# A nanobody at the surface of an archaeal Roadblock domain

The target is a Roadblock/LAMTOR2 domain-containing protein from a Candidatus Lokiarchaeota archaeon, and the sequence shown may be just one domain of it.

Target sequence: MDSIQIEKLSKELIKLETVLGIIGIVLVNRNGLTITSRVPRTINEKKMGALAATMFEAMETAIEELNEDIINITVEYDEYQLVVMGATNQVILVTLIEYNIDLGITLIEVEETLNIIQDLIRDDKNVD

Starting nanobody: EVQLVESGGGLVQAGGSLRLSCVASGILIDDDVLAWYRQPPGNERDWVATIFLGLTRYADSVKGRFTVSRDNAKNTLYLQMNSLEPEDTATYYCWDNDNEIWGQGTLVTVSS

The target's site combines a helical face (K46, K47, A50, L51, A53, T54 and E57) with loop residues R30 to T34 and N44. Numbering is sequential along each chain and follows no antibody scheme.

All structures and binding outcomes here are computed, and none has been tested by experiment. Every substitution is in the binder, and each mutant is built on and compared with the running best, initially the starting nanobody.

## 1. F52I and N97H

Binder F52 in CDR2 lies against target K47, A50 and L51, and N97 in CDR3 touches target L33. Predicted affinity is essentially unchanged, so the starting design stays. I52 keeps the same neighbors, while H97 adds contact with target K46 and T34, including a hydrogen bond to the T34 backbone. Extra contacts alone evidently need not help.

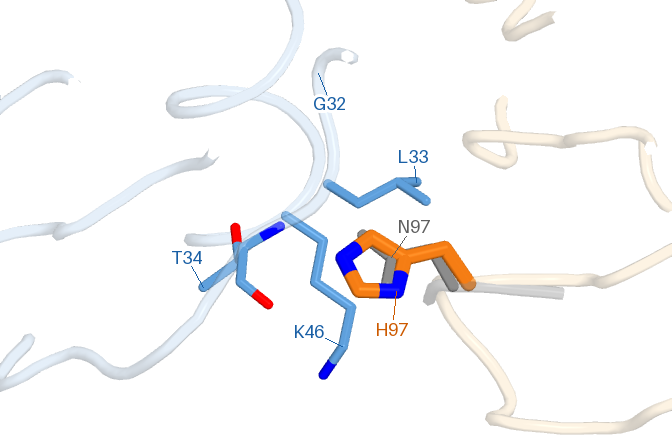
N97H near target L33, T34 and K46, with the old side chain in gray, the new one in orange and target residues in blue. Here and below, any dashes link polar atoms that lie close in one sampled model; some don't hold up in repeat predictions, and the text doesn't count them.

## 2. V33D and T50W

Binder V33 in CDR1 rests on target K47 and A50, and T50 in CDR2 hydrogen-bonds to the backbone of target N31. The mutant is predicted to bind far worse, with no reliable pose. A partly buried charge or the bulk of tryptophan could be responsible.

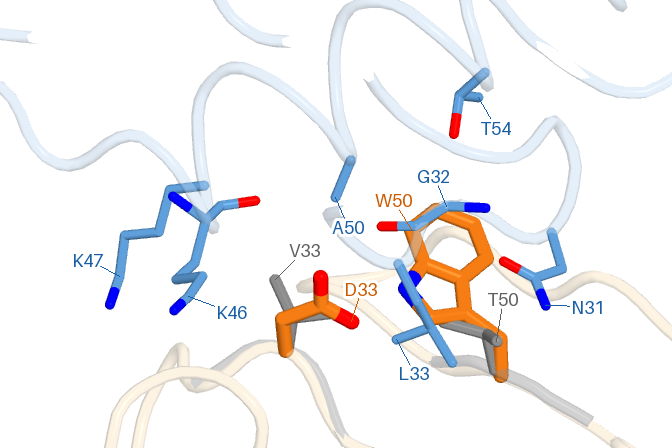
V33D and T50W laid onto the earlier pose, near target N31, K47 and A50.

## 3. F52I and N97D

Again, binder F52 starts against target K47, A50 and L51, and N97 against target L33. Predicted affinity increases, and this mutant becomes the running best. I52 preserves its contacts. D97 still touches target L33, hydrogen-bonds to the T34 backbone, and engages K46 through a backbone hydrogen bond and a salt bridge. Only position 97 differs from mutant 1, so aspartate outperforms histidine in silico, probably because a short acid suits both the loop backbone and the nearby lysine.

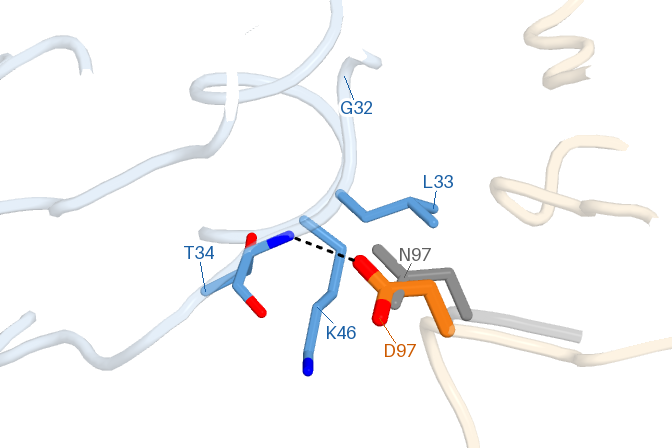
N97D beside target L33, T34 and K46.

## 4. L55W and D98E

Binder L55 in CDR2 touches target T54, while D98 in CDR3 now hydrogen-bonds to target N44 and leans on K46. The mutant is predicted to bind better, and both substitutions are carried forward. W55 stays on target T54, and E98 keeps its contacts while reaching K47 for a salt bridge. Some packing against target L33 and K46 is lost elsewhere. The broader ring, the longer acid or both may account for the gain.

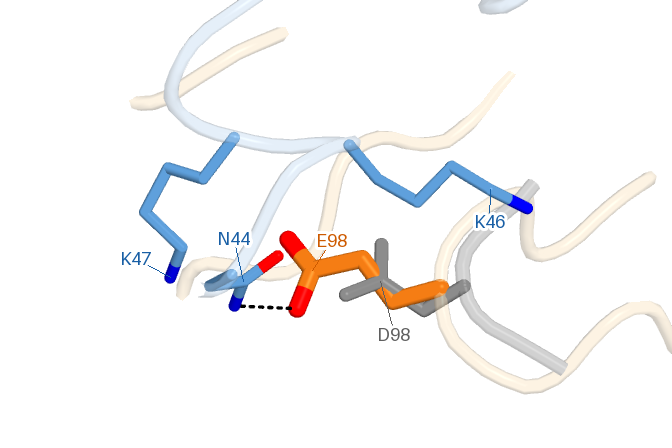
D98E among target N44, K46 and K47.

## 5. T50Y and I52T

Binder T50 bonds to the backbone of target N31, and I52 covers target K47, A50 and L51. Predicted affinity decreases sharply, and no dependable pose emerges. Tyrosine may crowd the loop, while threonine brings a hydroxyl to a largely nonpolar patch.

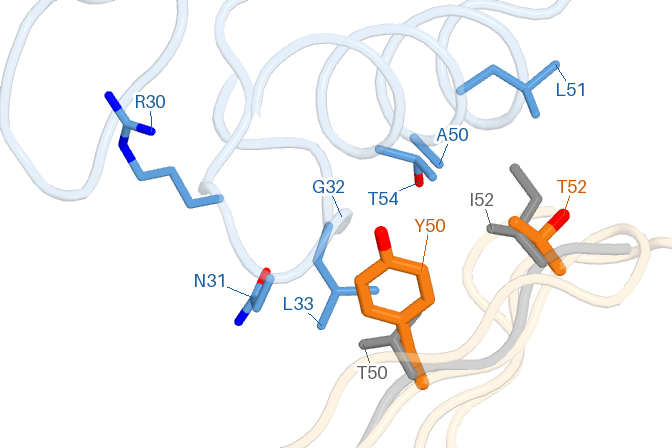
T50Y and I52T laid onto the earlier pose, near target N31, A50 and L51.

## 6. V33L, W55I and D97Y

Binder V33 touches target A50, W55 touches T54, and D97 contacts target L33 while hydrogen-bonding with T34 and K46. The mutant underperforms badly in silico, and the pose shifts. L33 of the binder meets target K47, I55 stays on T54, and Y97 moves to target N44, K46, K47 and A50. Hydrogen bonds to the backbones of target N31 and T34 disappear, suggesting that the larger side chains displace the binder from the loop.

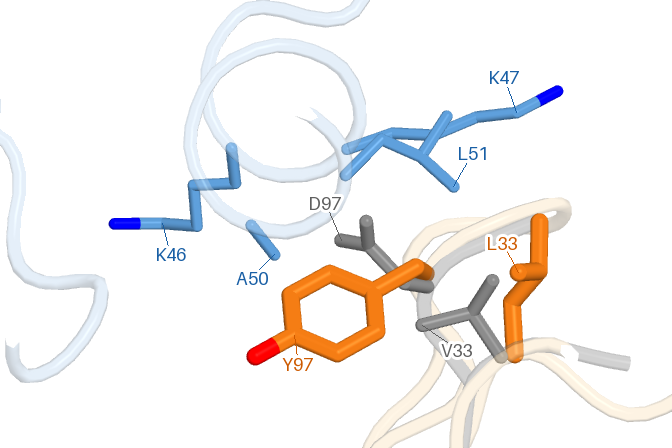
D97Y and V33L near target K46, K47 and A50, with the old binder laid onto the new pose.

## 7. D31R, T50A and E98Q

Binder D31 in CDR1 and E98 both form salt bridges with target K47, and T50 bonds to target N31. The mutant is predicted to bind much worse and cannot be placed with confidence. Likely costs include a positive charge facing the lysine and removal of the threonine hydroxyl.

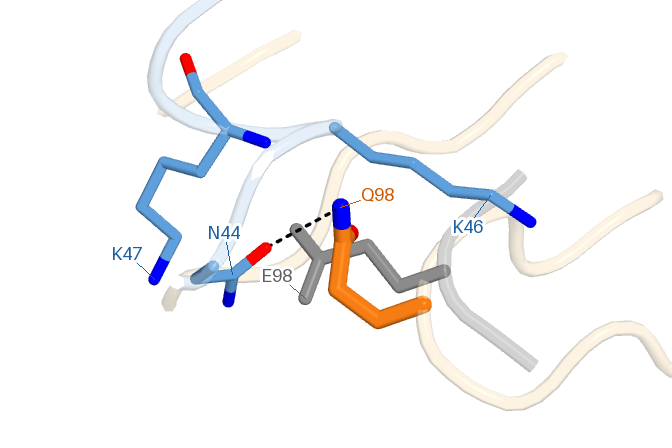
E98Q near target N44, K46 and K47.

## 8. D97A and E100R

Binder D97 hydrogen-bonds with target T34 and K46, and E100 in CDR3 forms a salt bridge with that lysine. Predicted affinity falls steeply, leaving no trustworthy pose. Alanine has no polar side chain to offer the loop, and arginine probably repels target K46.

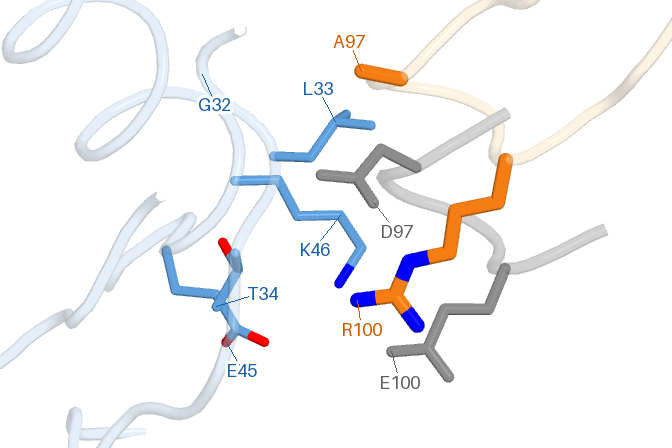
D97A and E100R near target L33, T34 and K46.

## 9. D31Q, A35E and E98T

Binder D31 and E98 pair with target K47, and A35 in CDR1 sits against target L33. The mutant underperforms severely in silico, without a settled pose. Both acidic partners of the lysine are removed, and glutamate may be too large and polar to lie against leucine.

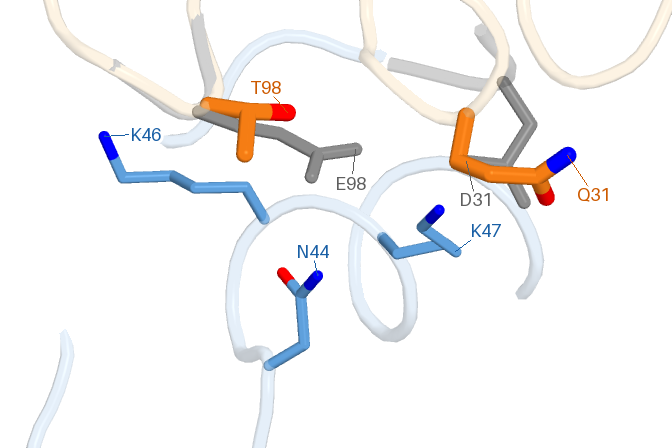
E98T and D31Q laid onto the earlier pose, near target N44, K46 and K47.

## 10. D97E and E98Y

Binder D97 bonds with target T34 and K46, while E98 bonds to target N44 and pairs with K47. The mutant is predicted to bind far worse. E97 retains the aspartate's hydrogen bonds, but Y98 merely packs against target N44, K46 and K47. Losing the polar contacts at 98 is a plausible cause, although the extra length at 97 may also matter.

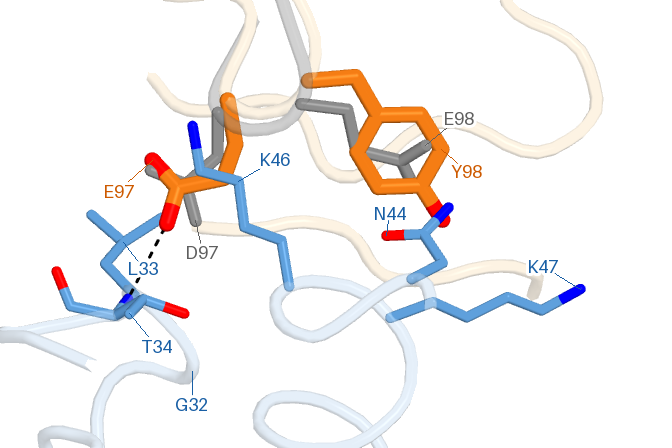
D97E and E98Y near target T34, N44, K46 and K47.

## 11. D31S and E100D

Binder D31 forms a salt bridge with target K47, as E100 does with target K46. Predicted affinity decreases greatly. S31 offers only a hydrogen bond to the lysine, D100 makes no lasting contact, and binder D97 loses its bond to target T34. Aspartate at 100 preserves the charge but seems too short to deliver it.

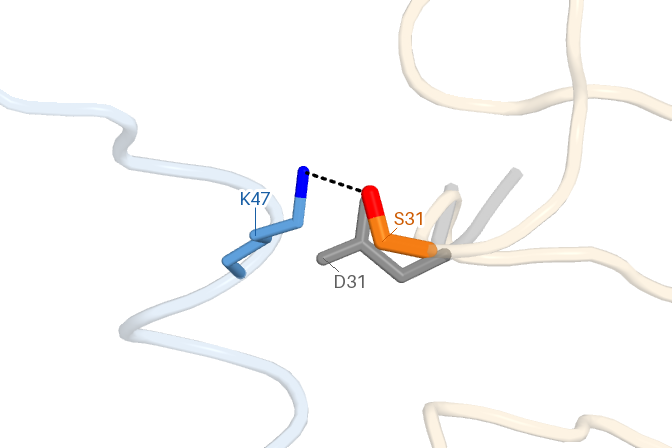
D31S beside target K47.

## 12. T50I and D97Y

Binder T50 and D97 hydrogen-bond to the target backbone at N31 and T34, respectively. The mutant is predicted to bind much worse, and its placement is uncertain. Isoleucine branches like threonine but lacks the hydroxyl, and tyrosine is far larger than aspartate, so both holds on the loop may be lost.

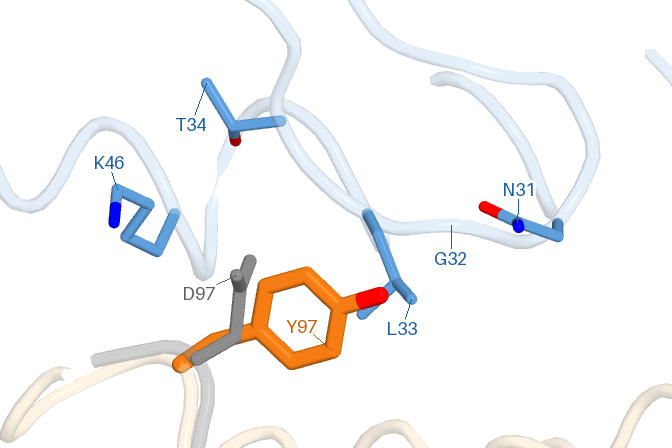
D97Y laid onto the earlier pose, near target L33, T34 and K46.

## 13. V33N, R57V and D97E

Binder V33 touches target A50, and D97 bonds with target T34 and K46. Binder R57 in CDR2 bonds to the backbone of target R30, touches N31 and pairs with target E57. The mutant underperforms by a wide margin in silico. N33 bonds to the backbone of target K46 and E97 keeps the T34 bond, but V57 only touches target N31. Binder E98 also loses target N44. Removing arginine's polar links probably contributes.

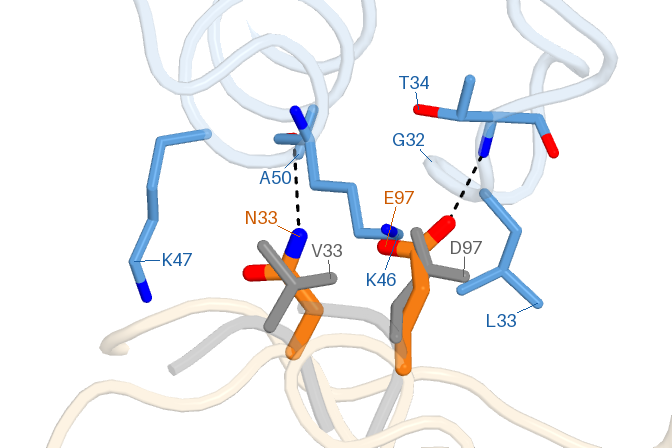
D97E and V33N near target T34, K46 and A50.

## 14. I52A, D97E and E100Q

Binder I52 covers target K47, A50 and L51, while D97 and E100 both engage target K46. Predicted affinity decreases. A52 only grazes target A50, and Q100 scarcely reaches K46. E97 forms a salt bridge with that lysine, apparently too little to offset the losses.

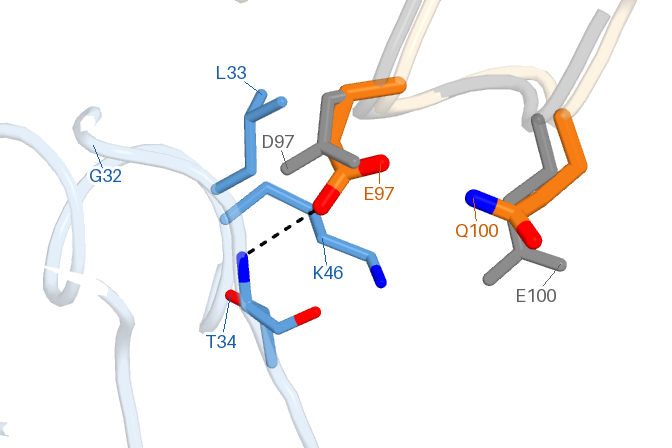
D97E and E100Q near target L33, T34 and K46.

## 15. I52F, D97Y and E98D

Binder I52 lies on the target helix, D97 bonds with target T34 and K46, and E98 links target N44 and K47. The mutant is predicted to bind far worse and finds no convincing pose. F52 and D98 were both accommodated in the starting design, which makes Y97 the leading suspect.

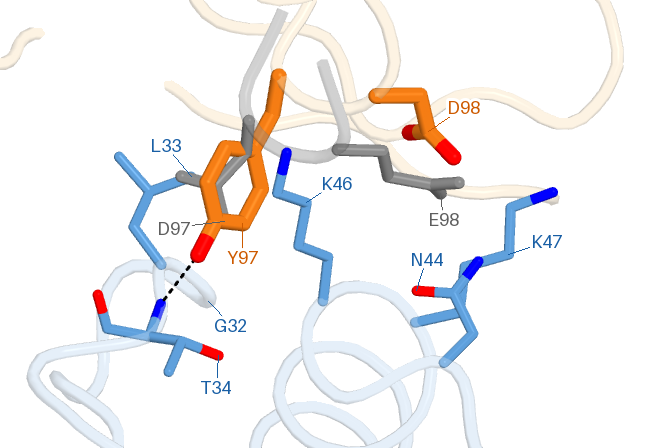
D97Y and E98D near target T34, N44, K46 and K47.

## 16. D31I and A35L

Binder D31 pairs with target K47, and A35 touches target L33. Predicted affinity drops markedly, with no reliable pose. Isoleucine cannot form the salt bridge, and leucine, though nonpolar, may overfill the space that alanine occupies.

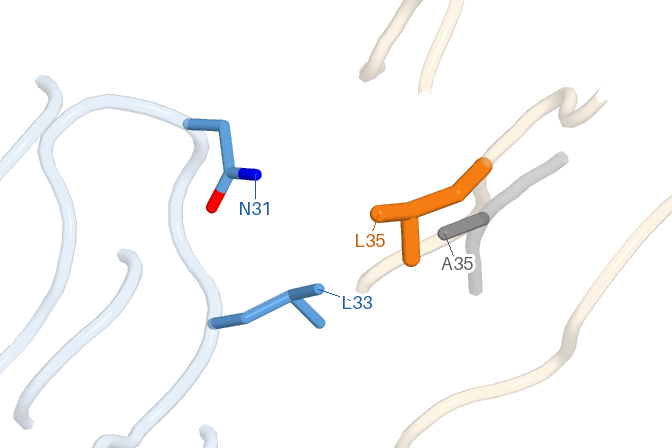
A35L near target N31 and L33.

## 17. I52D and W55L

Binder I52 packs against target K47, A50 and L51, and W55 against T54. The mutant underperforms heavily in silico. D52 touches target A50 and bonds to the L51 backbone, while L55 remains on T54. Earlier designs accommodated L55, so the likelier cost is stripping water from a carboxylate on a nonpolar patch.

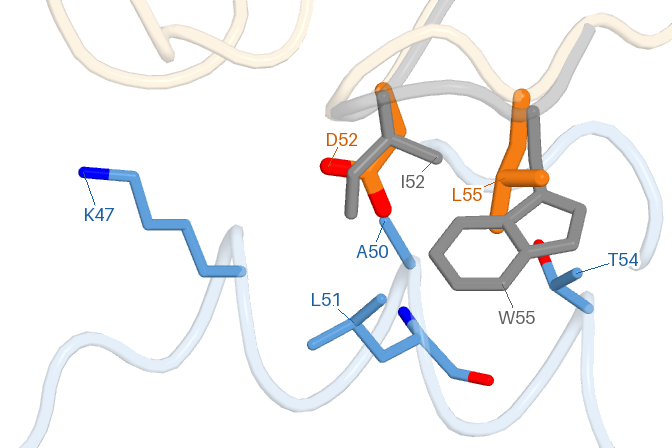
I52D and W55L against target A50, L51 and T54.

## 18. I29L, I52V and E98N

Binder I29 in CDR1 has no persistent target contact, I52 covers target K47, A50 and L51, and E98 contacts target N44, K46 and K47. The mutant is predicted to bind better and becomes the running best. L29 stays off the target, V52 keeps A50 and L51, and N98 retains the N44 hydrogen bond and K46 contact. Both release target K47, against which binder D31 now packs, and binder W95 regains target L33. The smaller side chains may let their neighbors settle, though no substitution can be credited alone. A charge at 98 appears dispensable.

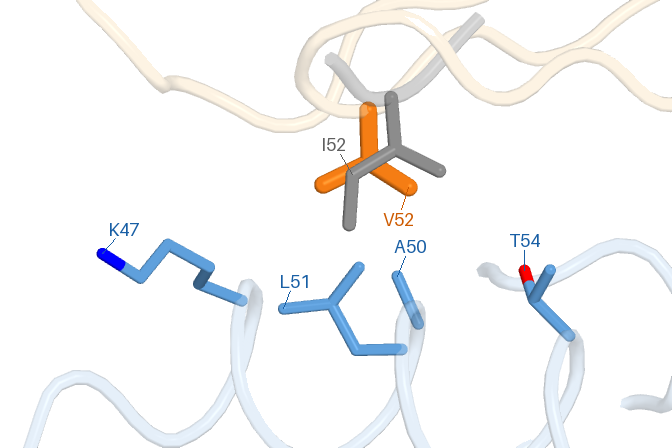
I52V near target K47, A50 and L51.

## 19. D31T and N98Q

Binder D31 packs and pairs with target K47, and N98 contacts target N44 and K46. Predicted affinity decreases. Q98 preserves its contacts and binder D97 gains a salt bridge with target K46, but T31 only hydrogen-bonds to K47. The lost charge pairing at 31 is the likeliest explanation.

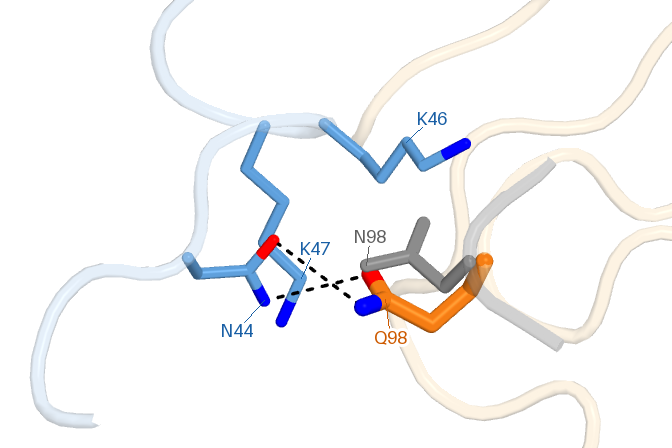
N98Q near target N44, K46 and K47.

## What the target wants from a binder

The best design overall is mutant 18, which carries I29L, F52V, L55W, N97D and D98N. It is predicted to bind far better than the starting nanobody, with a confidently modeled interface.

Final nanobody: EVQLVESGGGLVQAGGSLRLSCVASGILLDDDVLAWYRQPPGNERDWVATIVLGWTRYADSVKGRFTVSRDNAKNTLYLQMNSLEPEDTATYYCWDDNNEIWGQGTLVTVSS

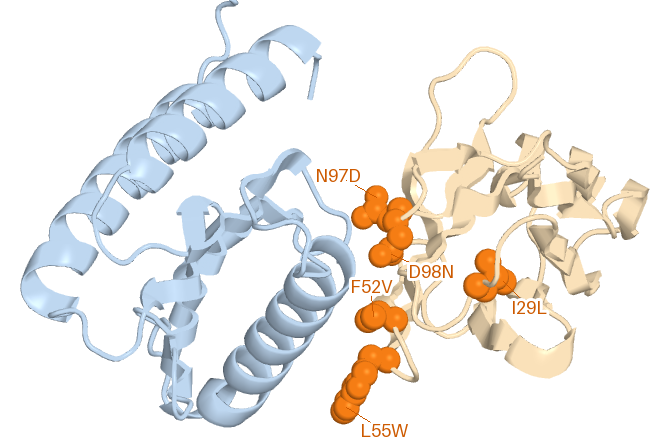
The final complex, with the target in pale blue, the binder in pale orange and side chains that differ from the start as orange spheres.

The predictions favor acids that reach the target's lysines: binder D31 for K47 and binder E100 for K46. At binder position 97 they favor aspartate, which bonds to the backbone of target T34 and has the clearest individual support. Position 98 suits a polar side chain that bonds to target N44, charged or not.

Along the target's loop, the favored designs keep binder T50 on the N31 backbone and binder R57 between target R30 and E57. Binder A35, Y37 and W95 pack against target L33, and binder W47 against target N31. On the helix, the predictions favor modest nonpolar residues at binder positions 33 and 52, over target A50 and L51, with room for tryptophan at 55 over T54.

Most substitutions were tested in groups, so the cautions are inferences. The predictions argue against replacing binder D31, T50 or R57, shortening or neutralizing E100, adding bulk at 35 or tyrosine at 97, putting polar groups at 33 or 52, and facing the target's lysines with positive charge.